Binding a bacterial chemotaxis protein with a nanobody

The target is a bacterial chemotaxis protein, or possibly one domain of it. The binding site lies along its helices and mixes charged side chains with hydrophobic patches.

Target sequence: MSKDSKTLLVGIFDQLRVLRATVAELESVAEIEVDALRGRQTVDVDDSIHLSFMKLQDQIGEMEETLATIAEATGEIPKL

Starting nanobody sequence: QVQLQESGGGLVQAGGSLRLSCAASGSILSIYNADWDRQAPGKQRELVATILSSGTTLYADSVKGRFTISRDNAKNTVYLQMNSLKPEDTAVYYCNAFVRLGSGRLREYWGQGTQVTVSS

This is the structural model for those sequences.
């Protein structure tokens, strides 16, 4: 794979790291907002928010592993 | 409170080796993903190496074959073995990790940076 392709691949992994950090920050903000609503329906809202953020983190992980598989198949990551 | 503590930097001659360590302290369940970045004076920070939760590793082209990232889950520590060092490897090296807290949440942490200086 060309030098430009290797640079793009590393760049995409860096962008996924930023996305994961942003998702984690959003989770923190959402939890503060749920705590502020305490006394109405905190249990049901907490479950929904938790499930949604778990799903987002899983999806980012799947993208990371898929890109790693592509990189290995193209010879960009010859070693694990 | 969680902290990442870097160590192992210093001055080394070209062709030499250094091993950087990044130890996570505090109430954590595990290190999920970890990375080493570096930044030379007047340059943008660049991703040097990453280790995914599966153990899969990735390297910038400039360090491939010379650097190895690894993780010791029992010690909550990430390492960067740097071999065949060149003057252009001179930079501040930063550890970054996503840490799974006791709550199950992932949170991002950065170390303070450790200076690596490679003389010719």
């Amino acid at each position: 794979m060309s030098k430009d392709s290797k640079t793009l691949l590393v760049g995409i992994f860096d962008q996924l790291r930023v996305l994961r950090a942003t998702v984690a920050e959003l989770e923190s903000v959402a939890e503060i907002e749920v705590d502020a609503l305490r006394g109405r329906q905190t249990v049901d809202v907490d479950d929904s928010i938790h499930l949604s953020f778990m799903k987002l983190q899983d999806q980012i992980g799947e993208m990371e592993e898929t890109l790693a598989t592509i990189a290995e198949a193209t010879g960009e990551i010859p070693k694990l | 409170q969680v902290q990442l503590q870097e160590s192992g930097g210093g001055l080394v001659q070209a062709g030499g080796s250094l091993r950087l360590s990044c130890a996570a302290s505090g109430s954590i369940l595990s290190i999920y993903n970890a990375d080493w970045d570096r930044q030379a004076p007047g340059k943008q920070r660049e991703l040097v190496a990453t280790i995914l939760s599966s153990g899969t590793t990735l390297y910038a082209d400039s360090v491939k074959g010379r650097f190895t990232i690894s993780r010791d889950n029992a010690k909550n520590t990430v390492y960067l073995q740097m071999n065949s060092l060149k003057p252009e490897d001179t930079a501040v090296y930063y550890c970054n990790a996503f840490v799974r807290l006791g709550s199950g949440r992932l949170r991002e942490y950065w170390g303070q940076g450790t200076q690596v200086t490679v003389s010719s």

Every structure and binding effect described here is computed, and none is measured. Numbering runs sequentially along each chain, without an antibody scheme. Target residues are always labelled as such, and all others belong to the binder.

At the start, D35 and D37 form salt bridges with target R17, and F98 rests against target R17, R20 and A21. The binding loops CDR1, CDR2 and CDR3 all reach glutamates on the target. Each step modifies the best design so far and is compared with it.

1. Problem: Should I expect Y32K/S54H/R105K to leave binding intact, or change it? Solution: Change it, for the worse, by prediction. Originally Y32 lies against target R20, S54 hydrogen-bonds to target E65, and R105 pairs with target E27 and E31. The variant cannot be placed reliably, so the cause is unclear.

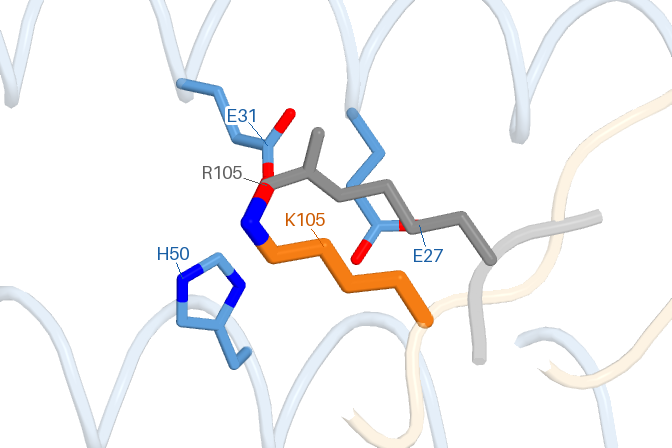
R105K near target E27, E31 and H50, with the old side chain gray, the new one orange and target residues blue. These views use one predicted model apiece and draw its polar contacts as dashes; the description keeps to bonds found in a majority of the models.

2. Problem: Is it true that Y32E/S53H/L106W/E108Y would leave binding unaffected? Solution: No, predicted binding drops. Y32 and L106 start against target R20 and Q57 respectively, while S53 and E108 only graze the surface. Larger rings may crowd the interface, but there is no dependable structure to check.

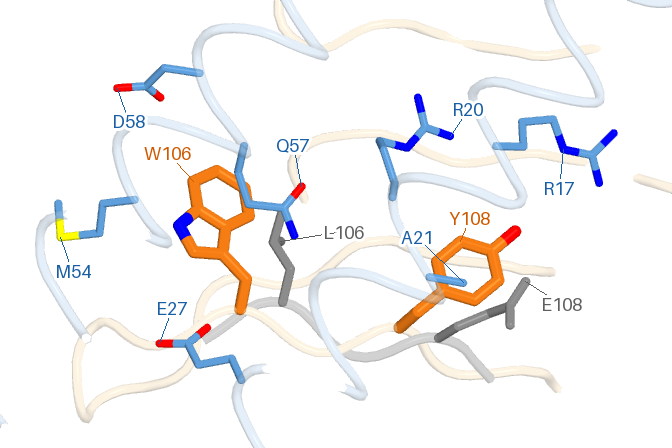
L106W/E108Y with target R17, A21, E27 and Q57.

3. Problem: How does F98L stack up against the best design so far? Solution: Behind it in predicted binding. In CDR3, F98 covers target R17, R20 and A21. Leucine's placement is uncertain, but a flat aromatic ring probably fits these long arginine side chains better than a smaller, branched group.

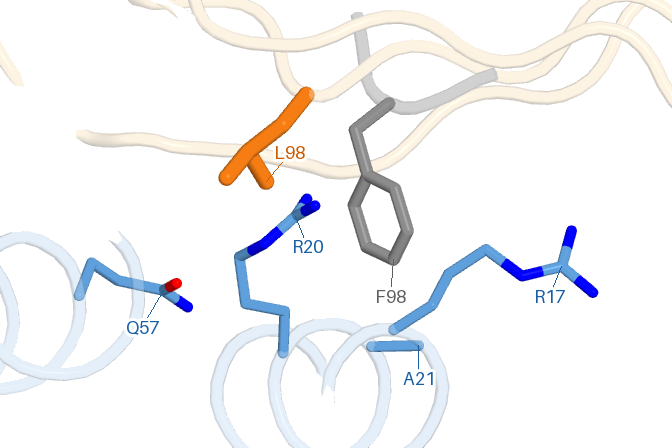
F98L beside target R17, R20 and A21.

4. Problem: What would you expect from L58Y/L106I/R107Q? Solution: Expect weaker binding, likely. Beforehand, L58 touches target F13 and I77, L106 meets target Q57, and R107 pairs with target E27. Neutral glutamine cannot keep that salt bridge, but without a trustworthy structure no single substitution takes the blame.

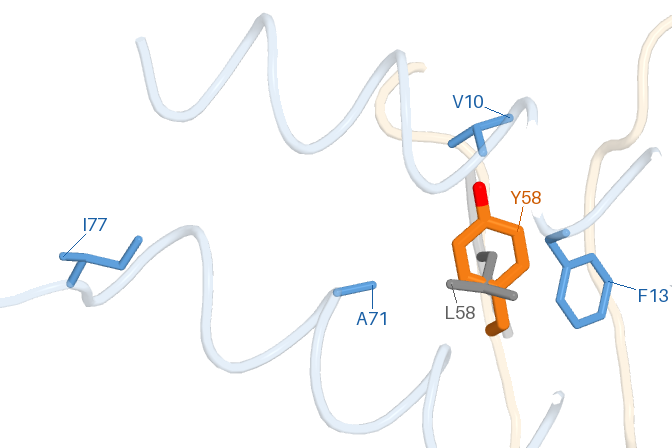
L58Y among target V10, F13, A71 and I77.

5. Problem: Should I expect R105G to preserve binding, or change it? Solution: Roughly preserve it, by prediction, and the starting design stays. Glycine gives up the salt bridges to target E27 and E31. New hydrogen bonds, from Y32 to target D58 and from the L106 backbone to target E27, may compensate.

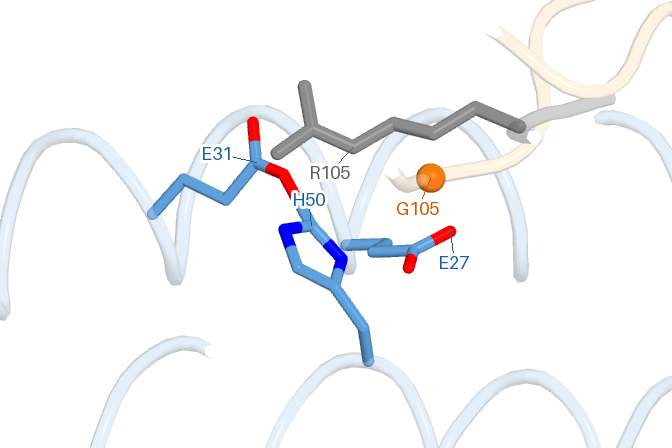
R105G near target E27, E31 and H50.

6. Problem: Is it true that Y32L/N33R/Y59V would leave binding unaffected? Solution: No, predicted binding rises, and all three carry forward. In CDR1, N33's hydrogen bond to target E64 becomes a salt bridge from R33. The longer side chain also hydrogen-bonds to the backbone of target F13 and lies against target R17, despite their like charges. L32 eases off target R20, and the V59 backbone bonds to target K6. R33 is a plausible contributor, though it is not tested alone.

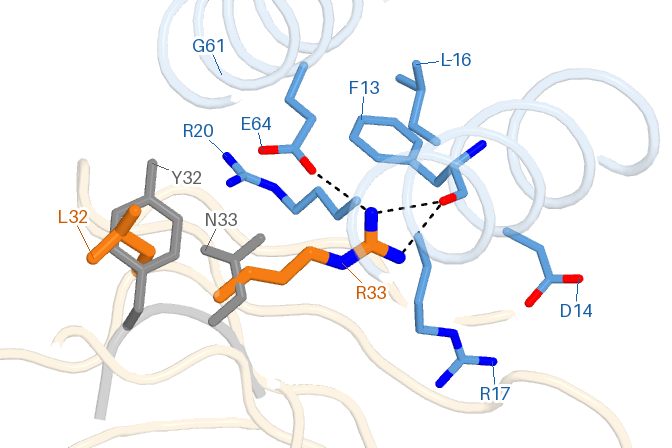
Y32L/N33R with target F13, R17, R20 and E64.

7. Problem: How does L106T compare with the best design so far? Solution: It comes out ahead in predicted binding and is kept. Threonine retains leucine's contact with target Q57 and adds a backbone hydrogen bond to target E27. Elsewhere, R100 pairs with target D58, D61 pairs with target K6, and T56 hydrogen-bonds to target E65. The smaller, polar residue may help CDR3 settle.

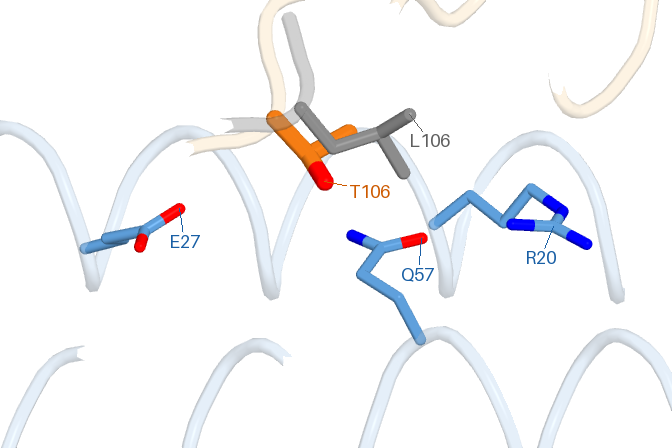
L106T near target R20, E27 and Q57.

8. Problem: What would you expect if V59S/F98L/G104F/T106A were applied? Solution: Expect much weaker binding. V59 and G104 have little contact to lose, whereas F98 covers target R17, R20 and A21, and T106 meets target E27 and Q57. No reliable complex emerges. F98L is a suspect, since it also loses alone.

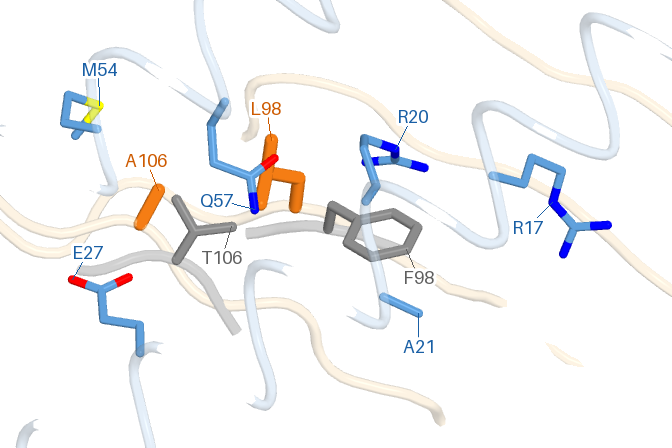
F98L/T106A with target R17, R20, E27 and Q57.

9. Problem: Should I expect R105K to leave binding intact, or change it? Solution: Predicted binding stays about intact, and the substitution is not adopted. Lysine keeps the packing and the salt bridge to target E31, but loses arginine's bridge to target D46 and hydrogen bond to target H50. Those extras appear dispensable.

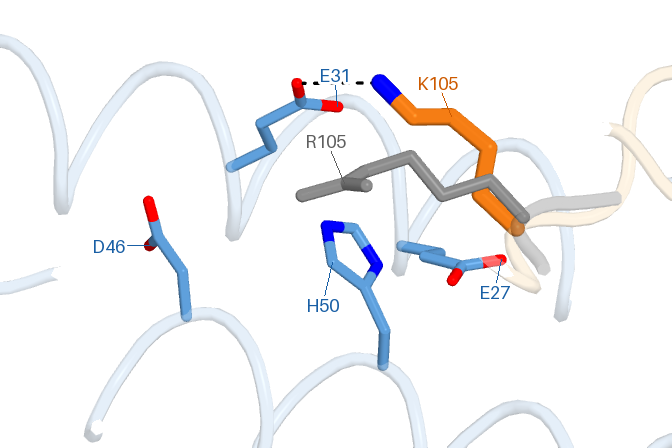
R105K among target E27, E31, D46 and H50.

10. Problem: Is it true that G104L would leave binding unaffected? Solution: Yes, essentially unaffected in the prediction, so G104 stays. Leucine packs against target M54, which glycine only brushes. An added hydrophobic contact does not guarantee a gain.

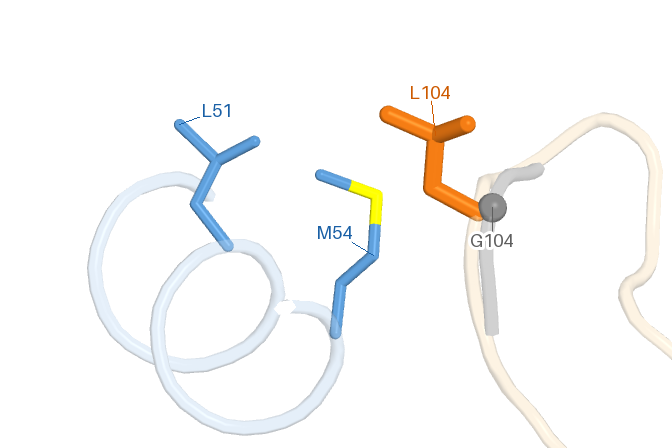
G104L beside target L51 and M54.

11. Problem: How does L32E/L52F/T56L stack up against the best design so far? Solution: Behind it in predicted binding. Position 32 stays marginal. In CDR2, F52 reaches target F13 and L56 reaches target A68 and L80, but both positions let go of target E65. T106 also loses its backbone bond to target E27. The new packing may not repay the lost hydrogen bonds.

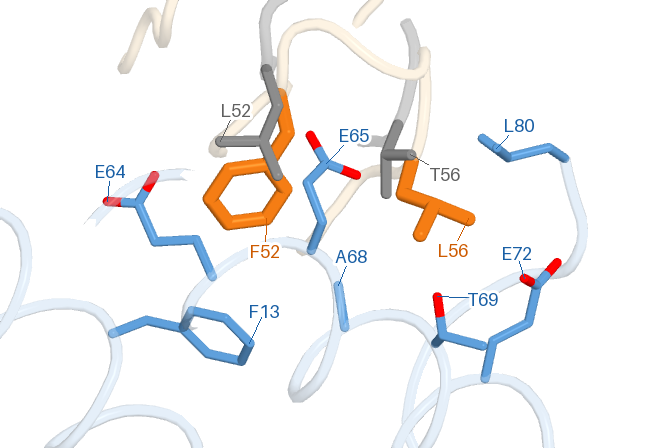
L52F/T56L with target F13, E65, A68 and L80.

12. Problem: What would you expect from L32N/R33N/V59Y/T106F? Solution: Expect far weaker binding. N33 offers only a hydrogen bond to target E64, replacing arginine's salt bridge and its contacts with target F13 and R17. F106 still touches target Q57 but lacks the backbone bond to target E27. Contacts at 32 and 59 hardly change, which suggests that 33 and 106 matter more.

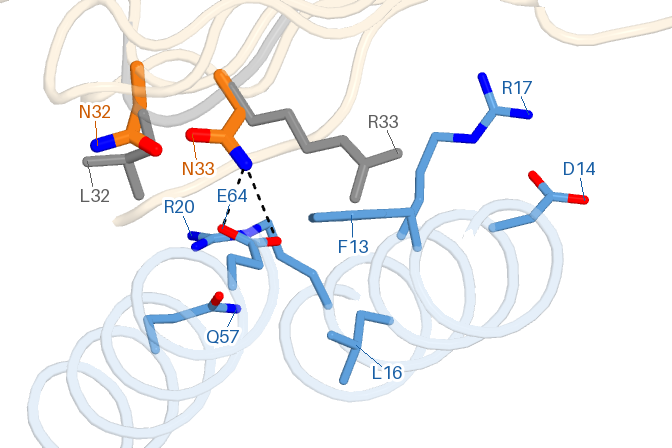
L32N/R33N near target F13, R17, R20 and E64.

13. Problem: Should I expect R33S/D35L/F98W to preserve binding, or change it? Solution: Change it, for the worse, by prediction. S33 loses the salt bridge to target E64, while L35 and the unchanged D37 lose theirs to target R17. The ring at 98 shifts from target R17 toward target A24. A looser hold on that arginine is a likely cause.

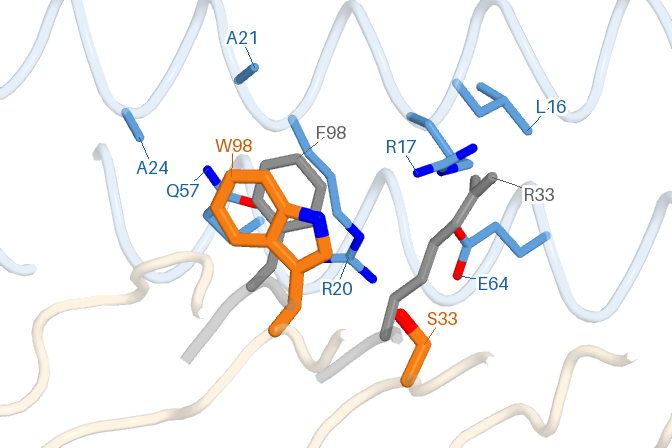
R33S/F98W with target R17, R20, A24 and E64.

14. Problem: Is it true that R100L would leave binding unaffected? Solution: No, predicted binding drops. R100 lies along target M54 and pairs with target D58, while leucine makes no lasting contact. This CDR3 position seems to need arginine's reach, its charge, or both.

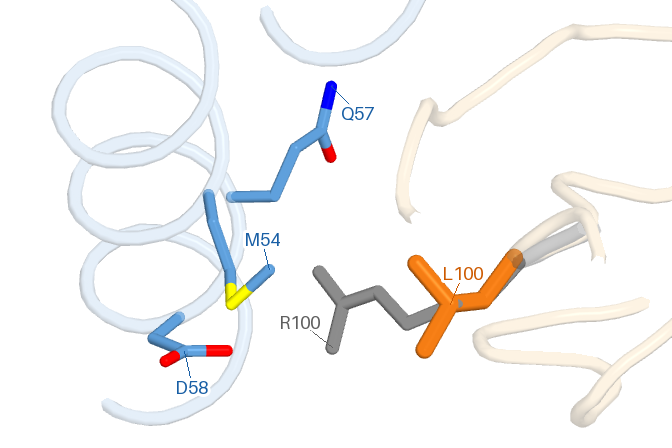
R100L near target M54, Q57 and D58.

15. Problem: How does T56K/V59Y/R105K/R107V compare with the best design so far? Solution: It is ahead in predicted binding, and all four carry forward. K56 turns a hydrogen bond to target E65 into a salt bridge and touches target A68. Y59 grazes target V10, K105 keeps its bridge to target E31, and V107 gives up its own. R33 also gains packing against target F13. The credit cannot be assigned to any one change.

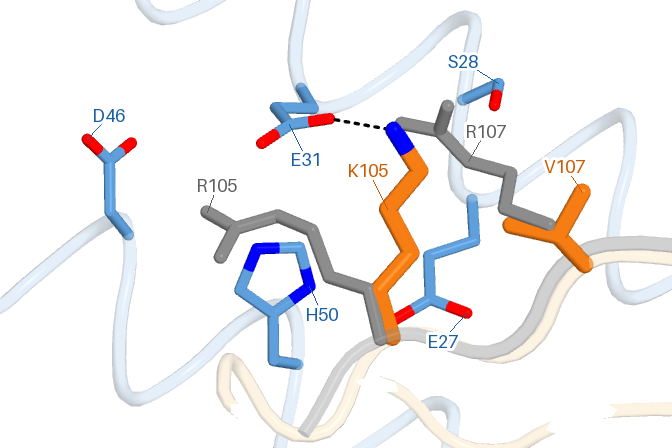
R105K/R107V with target E27, S28, E31 and H50.

16. Problem: What would you expect if F98R were applied? Solution: Expect much weaker binding. The ring that covers target R17, R20 and A21 gives way to a positive charge. Repulsion from those arginines is plausible, although the variant has no credible modelled arrangement to confirm it.

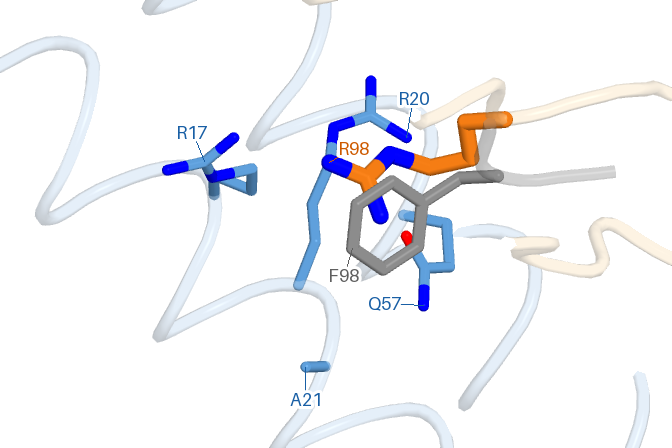
F98R beside target R17, R20 and A21.

17. Problem: Should I expect Y59W/F98E/K105R/T106Y to leave binding intact, or change it? Solution: The prediction is a large change for the worse. W59 reaches target P78, R105 adds a bridge to target E27, and Y106 swaps the backbone bond to target E27 for a hydrogen bond to target D58. However, E98 touches only target R20, and R100 releases target M54 and D58. These losses may outweigh the gains, and the opposite charge at 98 yields no salt bridge.

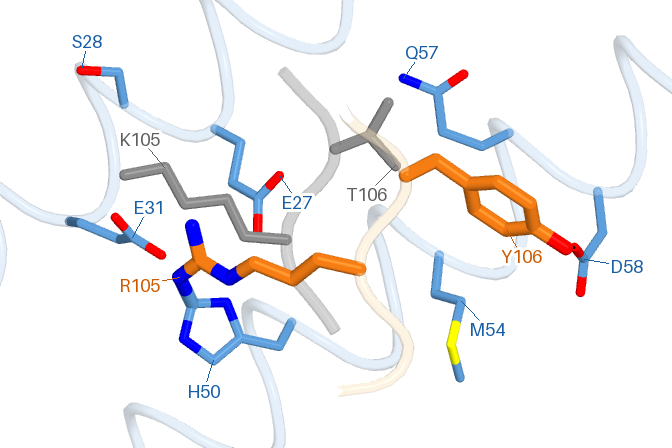
K105R/T106Y with target E27, E31, Q57 and D58.

18. Problem: Is it true that K56M would leave binding unaffected? Solution: Yes, predicted binding is essentially unchanged, and K56 stays. Methionine keeps the contact with target A68 without the salt bridge to target E65. A long, flexible chain may matter more here than charge.

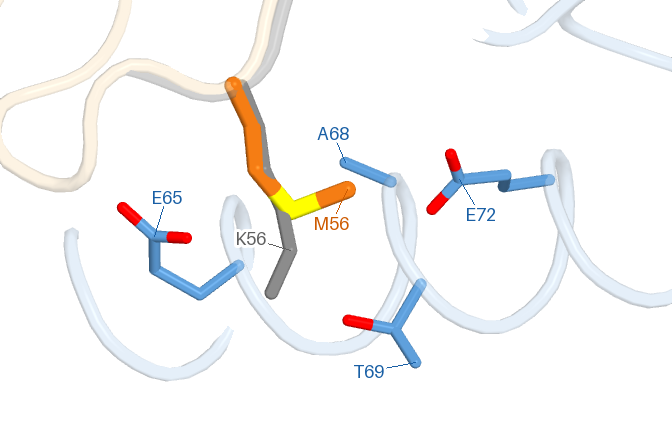
K56M near target E65, A68, T69 and E72.

19. Problem: How does T57K/L58I/N96D/E108V stack up against the best design so far? Solution: Roughly level in predicted binding, so it is not kept. I58 preserves packing against target F13, positions 57 and 108 stay peripheral, and D96 gains a salt bridge to target R17. R33 loses its packing against target F13, which may offset that gain.

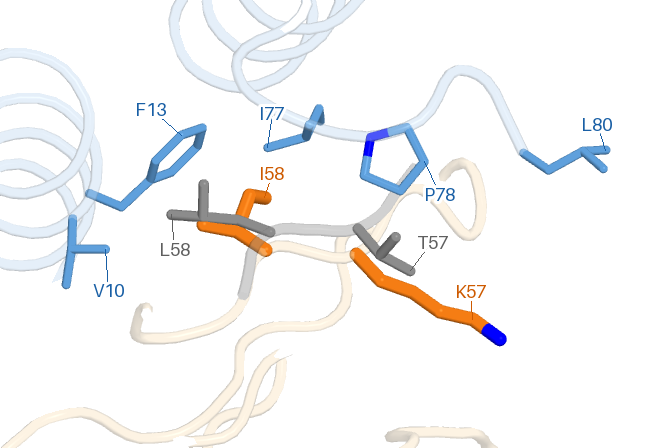
T57K/L58I with target V10, F13 and I77.

The best design overall comes from step 15. It carries Y32L/N33R/T56K/R105K/L106T/R107V, with position 59 back at its original tyrosine. Its interface is modelled with confidence, and it is predicted to bind far better than the start.

Final sequence: QVQLQESGGGLVQAGGSLRLSCAASGSILSILRADWDRQAPGKQRELVATILSSGKTLYADSVKGRFTISRDNAKNTVYLQMNSLKPEDTAVYYCNAFVRLGSGKTVEYWGQGTQVTVSS

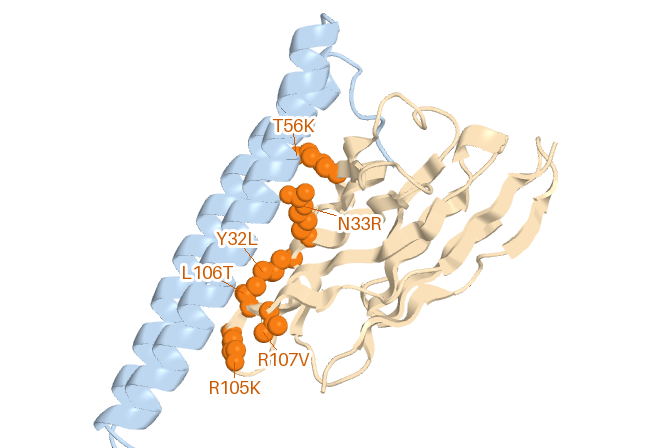
The whole final complex, with the target pale blue, the binder pale orange and side chains that differ from the start as orange spheres.

The predictions favor a binder that surrounds target R17, with phenylalanine at 98 and acidic side chains at 35 and 37. They also favor arginines at 33 and 100, reaching target E64 and D58, and threonine at 106, whose backbone bonds to target E27. The evidence is most direct for 98, 100 and 106, each tested alone. Position 56 accepts lysine or methionine against target A68, and 58 accepts leucine or isoleucine against target F13. Position 105 is tolerant despite its salt bridges.

The predictions argue against replacing F98, especially with a charged residue, and against leucine at 100. Designs with aromatic rings at 106 or shorter residues at 33 also fare poorly, though always alongside other substitutions. Extra contacts are expected to help little if they cost these central ones.